# Nanobody substitutions against a streptococcal DUF1971 protein

The target was a DUF1971 domain-containing protein from Streptococcus, possibly a single domain of it.

Target sequence: MTPHHMPHTLRHSHHIKDGTWEKITIWSGKIKIFELRENGDVLRECTYDTSNQPPFIEPQTWYKLSPLTEDLVFSIDLFCKKSDFLHQ

Starting nanobody, numbered sequentially along the chain: EVQLVESGGGLVQPGGSLRLSCAASGFTSNNAFMAWFRQAPGKEREGVSGIFLDTGKPYYADSVKGRFTISSDNAKNTVYLQMNSLRPEDTAVYYCARFPIWRGGYFYQLGNTYWGKGTLVTVSS

The predicted pose of the binder on its target:
Amino acid sequence: MTPHHMPHTLRHSHHIKDGTWEKITIWSGKIKIFELRENGDVLRECTYDTSNQPPFIEPQTWYKLSPLTEDLVFSIDLFCKKSDFLHQ
Amino acid sequence: EVQLVESGGGLVQPGGSLRLSCAASGFTSNNAFMAWFRQAPGKEREGVSGIFLDTGKPYYADSVKGRFTISSDNAKNTVYLQMNSLRPEDTAVYYCARFPIWRGGYFYQLGNTYWGKGTLVTVSS
Repeated sequence: MTPHHMPHTLRHSHHIKDGTWEKITIWSGKIKIFELRENGDVLRECTYDTSNQPPFIEPQTWYKLSPLTEDLVFSIDLFCKKSDFLHQ
Repeated sequence: EVQLVESGGGLVQPGGSLRLSCAASGFTSNNAFMAWFRQAPGKEREGVSGIFLDTGKPYYADSVKGRFTISSDNAKNTVYLQMNSLRPEDTAVYYCARFPIWRGGYFYQLGNTYWGKGTLVTVSS
């Protein structure tokens, strides 16, 4: 996805349903990810890029995305088994 | 009916080359981003290279820039990864993936990513 193709729901608070993990891959540019409480309070925020990829997002995590650069390209993949993606 | 099939993996010496292919079937649009991911034993799956099918614009992980080239042949519904100057750390199962691209507006769906079965690349030192 690019900044102008990014769905509006990803720019606002939302959460991952139970039993589902997300993996975001950055292909170009920089993005900020806010981990949120359900009420919208920011728990933490981190910046990611091609050399600092985001970790898996755990089920039921509230988060939102903020593009930091115009050349941002990223993909989101969903999966139901932690072992299909978790490490090593 | 939708399917991605990787091929071209094998055993190669360091410094060698391989070309991976990902043949797609059952898709009717070029409105997608196709990518190669890889996973080595004991490691997380990581993005390697991707390409927008409509424009042909490629993207590369820093670790493969200058060594790998992604391309597409939309007439054959196939994406290629030319891997040159291979290193032992490139050893992994390589997966092809196809991500839908959502055009502007307020409504979209996530989660319709398609994956191939993978093809093993071994670079033996």

All structures and binding changes here were predicted by computer, not measured.

## Round 1

Phe33 to Tyr, Gly50 to Ala, Phe99 to Met and Tyr108 to Ser together amounted to a large downgrade in predicted binding. In the starting binder, Phe33 in CDR1 rested on target Trp27, which Gly50 in CDR2 only grazed. In CDR3, Phe99 lay against target Ser75 and Asp77, and Tyr108 against Pro7. The variant could not be placed reliably, and the starting design remained the incumbent.

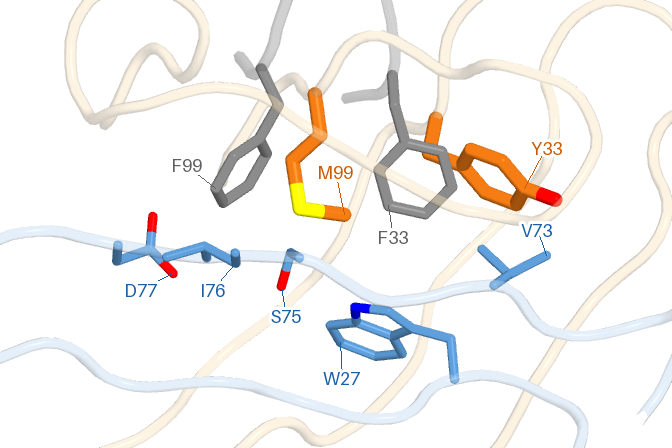
Phe99 to Met and Phe33 to Tyr near target Trp27, Ser75 and Asp77, with old side chains gray, new ones orange and target residues blue. Only one of the repeated predictions is pictured each time, with dashes for its possible hydrogen bonds; a bond that most other predictions lack is treated as absent in the text.

## Round 2

Carrying Phe107 to Ile, the binder was predicted to bind better and became the incumbent. Neither side chain at this CDR3 position touched the target consistently, so any benefit was probably indirect. Binder Phe99 gained contact with target Ile76 and binder Thr113 with Asp77, while framework Glu44 lost its salt bridge to target Lys23.

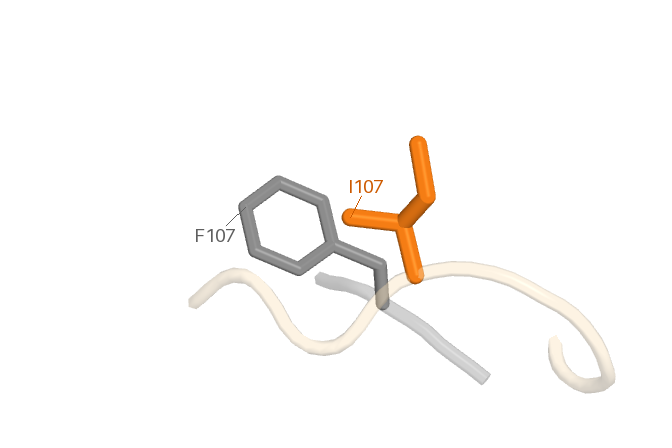
Phe107 to Ile, with no target residue close enough to draw.

## Round 3

For Thr113 to Val in CDR3, predicted binding stayed level. Threonine had hydrogen-bonded to target Asp77; valine, similar in shape but lacking the hydroxyl, only brushed Ile76 and Asp77 in a shifted pose. That bond appeared dispensable, and the incumbent stood.

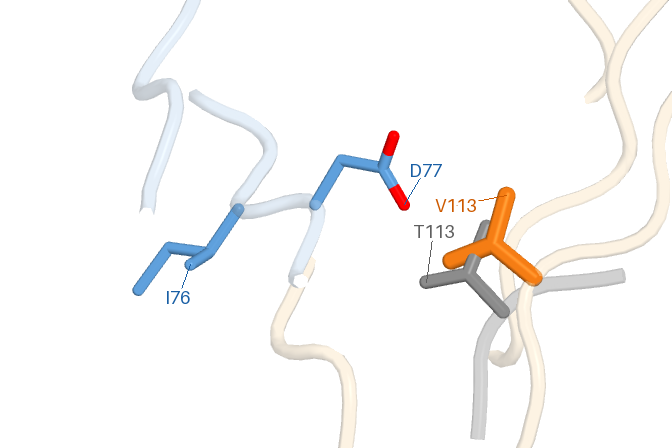
Thr113 to Val beside target Ile76 and Asp77.

## Round 4

Phe99 to Tyr was a predicted upgrade and gave the new incumbent. The ring stayed against target Ser75 and Asp77, giving up Ile76 but adding a hydrogen bond to Asp77, whose carboxylate suits a hydroxyl donor. The pose also shifted: binder Gln109 paired backbones with target Ile76, binder Tyr108 reached Met6, and framework Trp115 lost its hydrogen bond to Asp77. The new bond and the repositioning may both have helped.

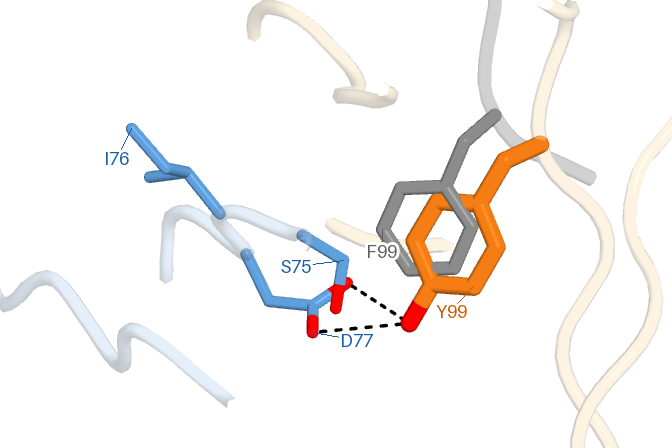
Phe99 to Tyr beside target Ser75, Ile76 and Asp77.

## Round 5

With Thr113 to Ala, the binder was expected to bind much like the incumbent, which was retained. The hydrogen bond to target Asp77 disappeared again, as did those from binder Arg45 and Gln109 to the target backbone. Like valine, alanine suggested that little depended on this hydroxyl.

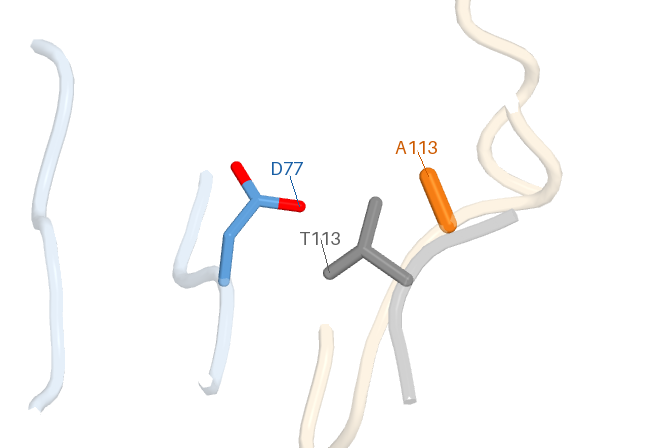
Thr113 to Ala near target Asp77, with the old binder laid onto the new pose.

## Round 6

Gly104 to Ile, Tyr106 to Ser, Gln109 to Val and Asn112 to Tyr, all in CDR3, moved predicted binding upward and were carried forward. Positions 104 and 112 had made no lasting contact. Now Ile104 met target Pro7 and Leu10, and Tyr112 met Met6, Ile76 and Leu78. Val109 lay against target Met6 and Phe74, where glutamine had paired backbones with Ile76.

Binder Tyr106 had covered target Pro7, Pro67, Leu72 and Phe74 and hydrogen-bonded to Arg11; the small serine instead bonded to the backbone of Glu70. In the shifted pose, binder Ile107 took over Pro67 and Leu72, and Tyr108 paired backbones with Leu72. Broader coverage of this nonpolar surface plausibly explained the gain, though no single substitution could be credited.

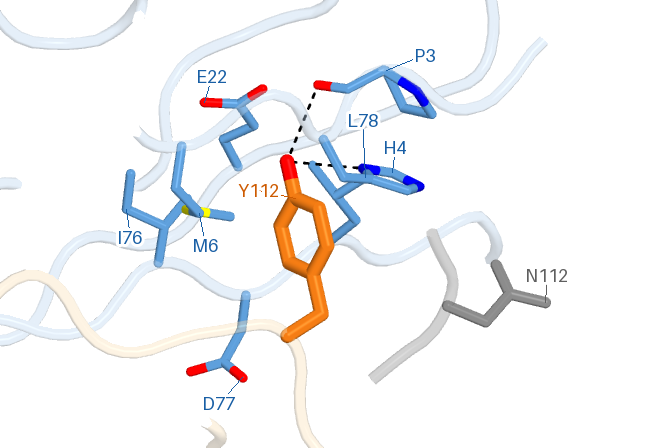
Asn112 to Tyr near target Met6, Ile76 and Leu78, with the old binder laid onto the new pose.

## Round 7

Trp102 to Arg in CDR3 counted as a predicted downgrade and was dropped. The indole had rested on target Met6 and Pro7, whereas arginine found no stable partner, and binder Tyr112 slipped off Ile76. A flexible, charged side chain seemed a poor match for these nonpolar residues.

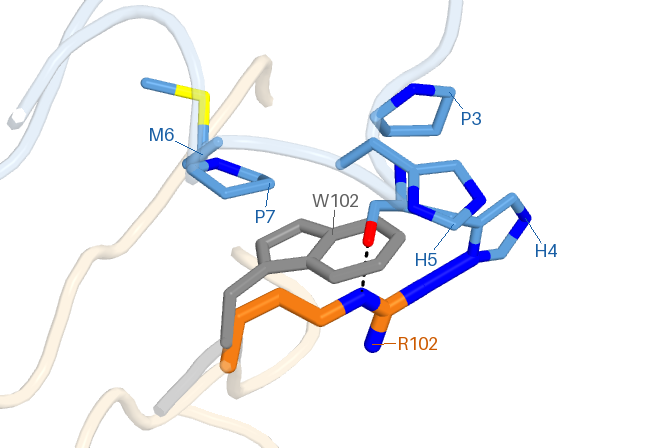
Trp102 to Arg near target Met6 and Pro7.

## Round 8

Carrying Phe33 to Asp, Trp102 to Leu, Leu110 to Ile and Tyr112 to Glu, the binder was predicted to bind far worse, and the incumbent held. Binder Leu110 had lain along target Val73, Phe74 and Ser75, pairing backbones with Phe74 and Ile76. The other three had covered target Trp27, Met6, Pro7, Ile76 and Leu78. Acids would suit that surface poorly, but with no dependable pose the cause stayed open.

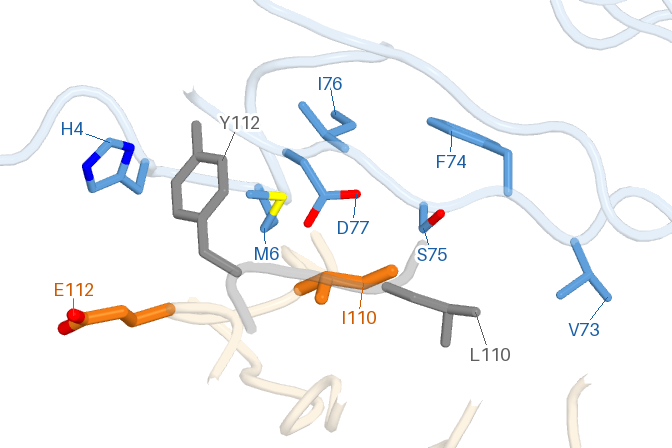
Leu110 to Ile and Tyr112 to Glu near target Met6, Phe74 and Ile76, with the variant laid onto the earlier pose.

## Round 9

Tyr99 to Ile, Ile104 to His, Tyr108 to Asp and Val109 to Ile sent predicted binding sharply downward and were discarded. The set removed the hydroxyl bonded to target Asp77 and the ring resting on Val73, and altered the side chains on Pro7, Leu10, Met6 and Phe74. No credible pose emerged to separate these effects.

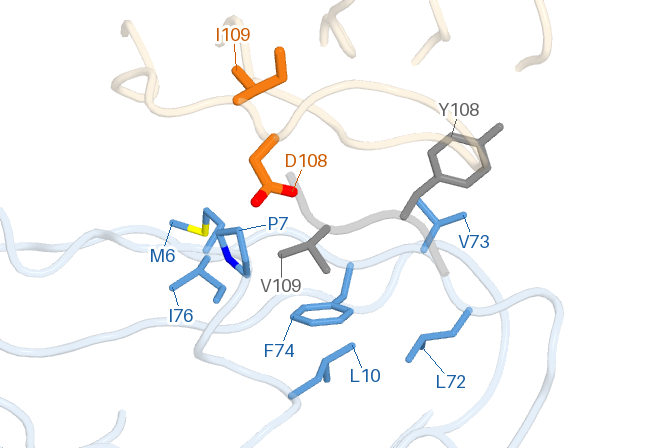
Val109 to Ile and Tyr108 to Asp near target Met6, Val73 and Phe74, with the variant laid onto the earlier pose.

## Round 10

Ile107 to Tyr was a step down in modelled binding, so isoleucine stayed. It had nestled among target Leu10, Pro67, Glu70 and Leu72. Tyrosine kept Pro67 and Leu72 and reached Phe74, but lost the other two. As in round 2, isoleucine outperformed a ring, perhaps because a compact, branched shape fitted better.

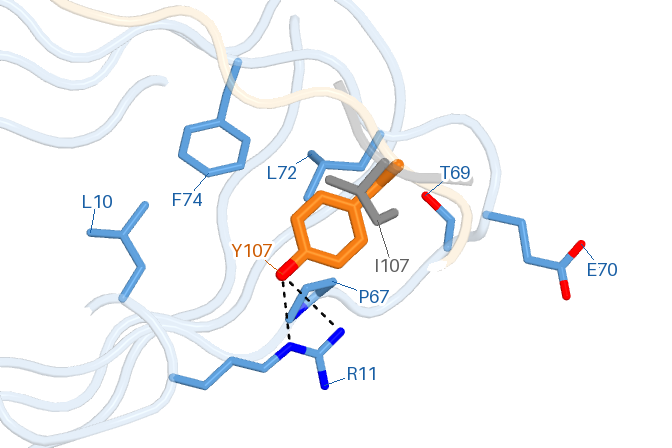
Ile107 to Tyr among target Leu10, Pro67, Glu70 and Leu72.

## Round 11

With Tyr112 to Asn, the binder was predicted to bind about as well as the incumbent, which stayed. The reversion traded target Met6, Ile76 and Leu78 for Pro3, while binder Thr113 regained its hydrogen bond to Asp77. Despite its broad contact, the tyrosine was apparently not essential to the gain in round 6.

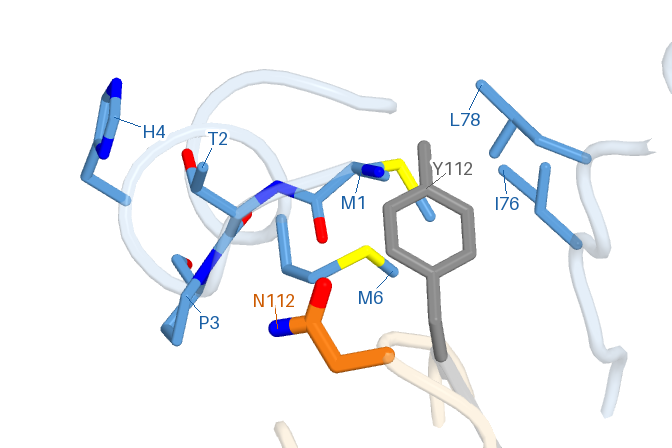
Tyr112 to Asn near target Pro3, Met6, Ile76 and Leu78.

## Round 12

For Pro58 to Thr, the predicted trend was flat, and the substitution was not kept. Neither residue at this CDR2 position held a contact with the target, consistent with a site outside the interface.

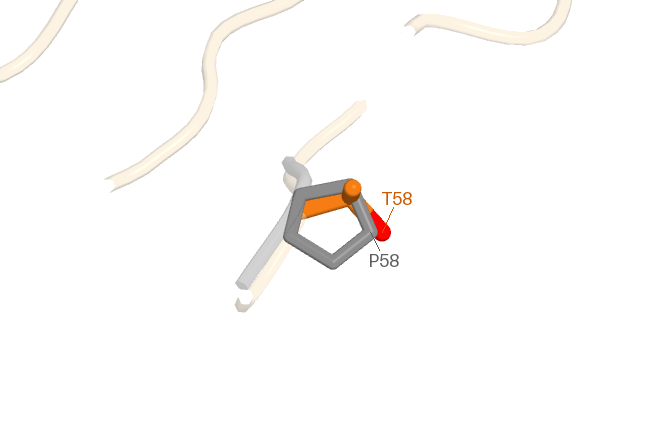
Pro58 to Thr, with no target residue within drawing range.

## Round 13

Tyr99 to Thr was a large predicted downgrade and was set aside. Tyrosine had lain against target Ser75 and Asp77 and hydrogen-bonded to the latter. Threonine also has a hydroxyl, but engaged neither, presumably because it was too short. A restored bond from binder Thr113 to Asp77 did not compensate.

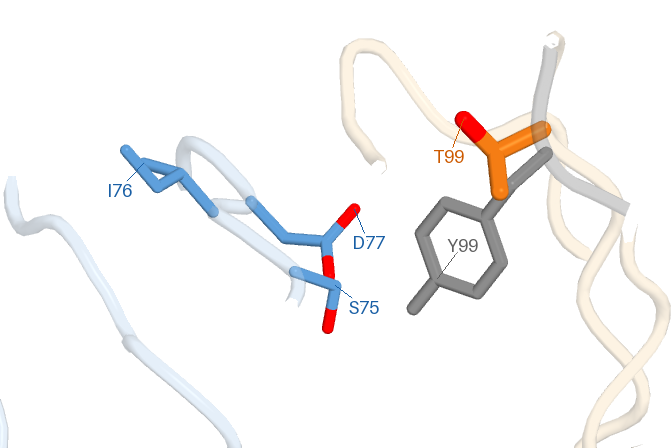
Tyr99 to Thr beside target Ser75, Ile76 and Asp77.

## Round 14

Carrying Phe33 to Leu, Ser106 to Thr, Gly111 to Tyr and Thr113 to Arg, the binder fell far below the incumbent in predicted binding and was rejected. Thr106 preserved the bond to target Glu70, and Arg113 formed a salt bridge with Asp77. Tyr111 covered target Met6, Ile76 and Leu78, but binder Tyr112 lost the first two, so coverage largely changed hands. Leu33 no longer held target Trp27. That loss or crowding in CDR3 may have outweighed the added contacts.

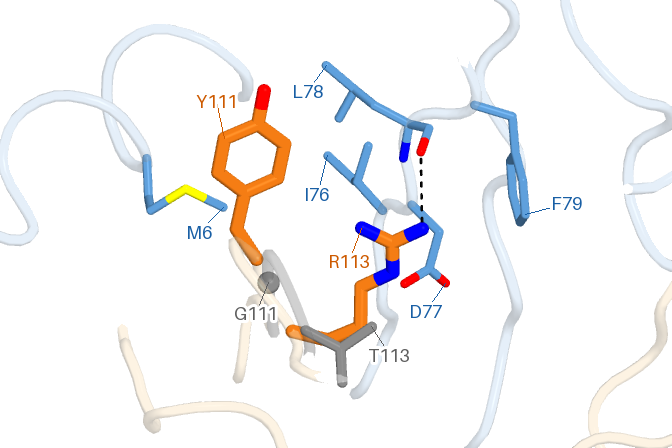
Gly111 to Tyr and Thr113 to Arg near target Met6, Ile76, Asp77 and Leu78.

## Round 15

Tyr99 to Lys pushed predicted binding steeply downward, and tyrosine was retained. Lysine still touched target Ser75 and formed a salt bridge with Asp77, but no longer lay against that residue. Binder Phe37 also lost target Thr25, and Tyr112 lost Met6. Together with rounds 4 and 13, this suggested that the site needed a ring more than an opposite charge.

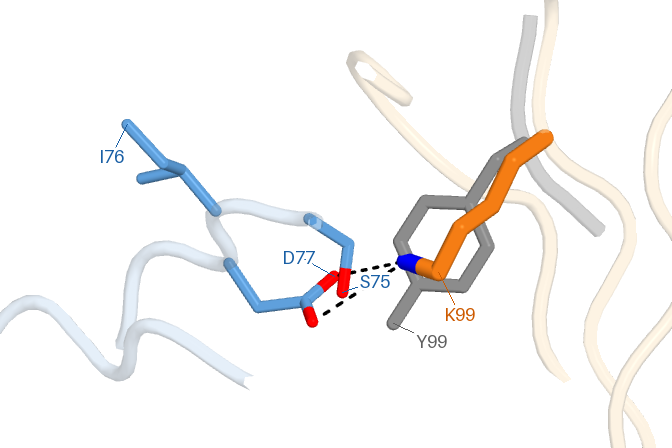
Tyr99 to Lys beside target Ser75, Ile76 and Asp77.

## Round 16

Trp102 to Val, Ile104 to Glu, Ile107 to Tyr and Tyr112 to Thr made a downgrade in expected binding, leaving the incumbent in place. Val102 touched target His5 instead of Met6 and Pro7, while Glu104 and Thr112 lost steady contact altogether. Tyr107 kept only target Leu10 and Pro67, and binder Ser106 released Glu70. Thinner nonpolar coverage was a likely cause, though Tyr107 had already been unfavorable alone.

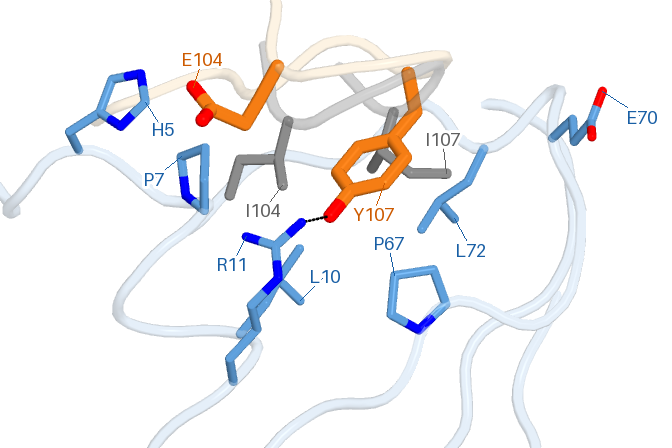
Ile107 to Tyr and Ile104 to Glu near target Pro7, Leu10, Pro67 and Leu72.

## Round 17

With Val109 to Phe, the binder was modelled to bind worse, so valine stayed. The ring kept target Met6 and Phe74 and added Ile76, so the contacts did not explain the decline. Its bulk may have strained the loop.

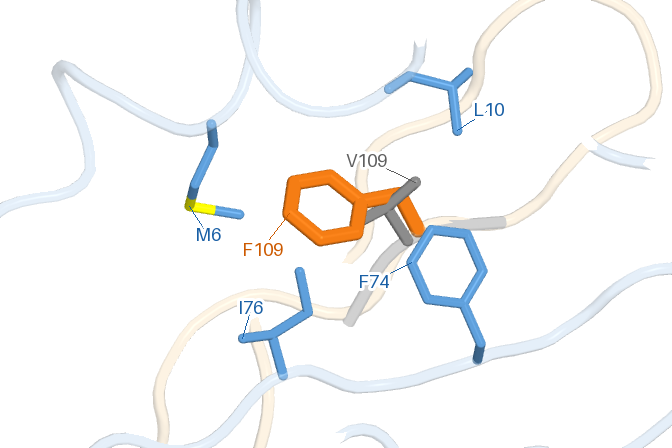
Val109 to Phe among target Met6, Phe74 and Ile76.

## Round 18

For Phe33 to Tyr, Ile104 to Leu, Ile107 to Val and Tyr108 to Val, the predicted direction was sharply down, and the incumbent remained. The original residues had touched target Trp27, the patch around Leu10 and Pro67, and the stretch from Leu72 to Phe74. Although the substitutions were mostly conservative, no trustworthy pose remained to show which mattered.

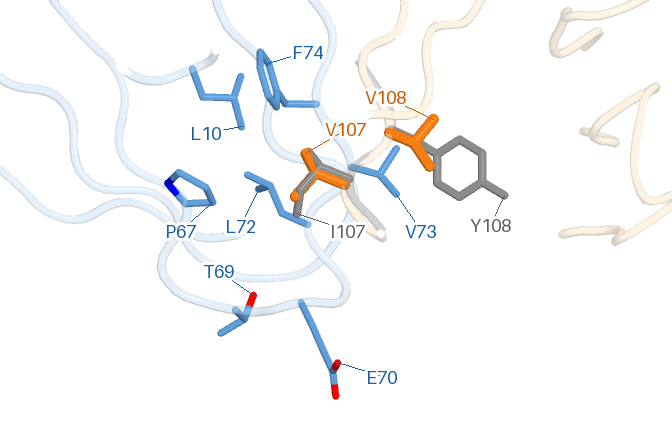
Ile107 to Val and Tyr108 to Val near target Pro67, Leu72, Val73 and Phe74.

## Round 19

Phe33 to Tyr, Ala35 to Val, Ile104 to Val and Tyr112 to Leu were a large predicted downgrade and were not adopted. Both CDR1 residues had rested on target Trp27, and both grew larger. Ile104 had covered target Pro7 and Leu10, and Tyr112 had covered Met6, Ile76 and Leu78. Crowding at Trp27 was possible, but the pose was too uncertain to tell.

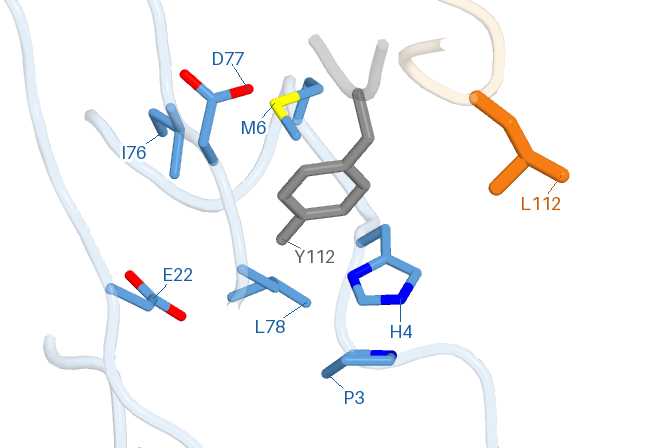
Tyr112 to Leu near target Met6, Ile76 and Leu78, with the variant laid onto the earlier pose.

## The resulting design

The best design came from round 6 and carried Phe99 to Tyr, Gly104 to Ile, Tyr106 to Ser, Phe107 to Ile, Gln109 to Val and Asn112 to Tyr. It was predicted to bind far better than the start, with a confidently modelled interface.

Final sequence: EVQLVESGGGLVQPGGSLRLSCAASGFTSNNAFMAWFRQAPGKEREGVSGIFLDTGKPYYADSVKGRFTISSDNAKNTVYLQMNSLRPEDTAVYYCARYPIWRIGSIYVLGYTYWGKGTLVTVSS

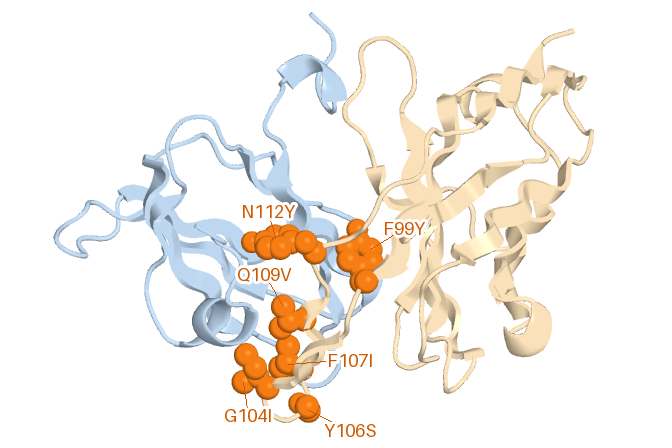
The final complex, with the target pale blue, the binder pale orange and side chains that differ from the start as orange spheres.

## What the target wanted

The predictions favored a CDR3 whose Tyr108 and Leu110 paired backbones with target Leu72, Phe74 and Ile76, surrounded by nonpolar side chains. Binder Trp102 and Ile104 covered target Met6, Pro7 and Leu10, while compact Ile107 and Val109 did better than larger rings. Position 99 favored an aromatic ring, preferably tyrosine bonded to target Asp77. Binder positions 58, 112 and 113 tolerated the single substitutions tried.

Binder Phe33, Ala35, Phe37 and Tyr59 surrounded target Trp27. Every variant that altered Phe33 was predicted to bind far worse, which argued for keeping it, although it was never changed alone. The predictions also advised against threonine or lysine at 99, arginine at 102, and giving up close nonpolar fit for a salt bridge.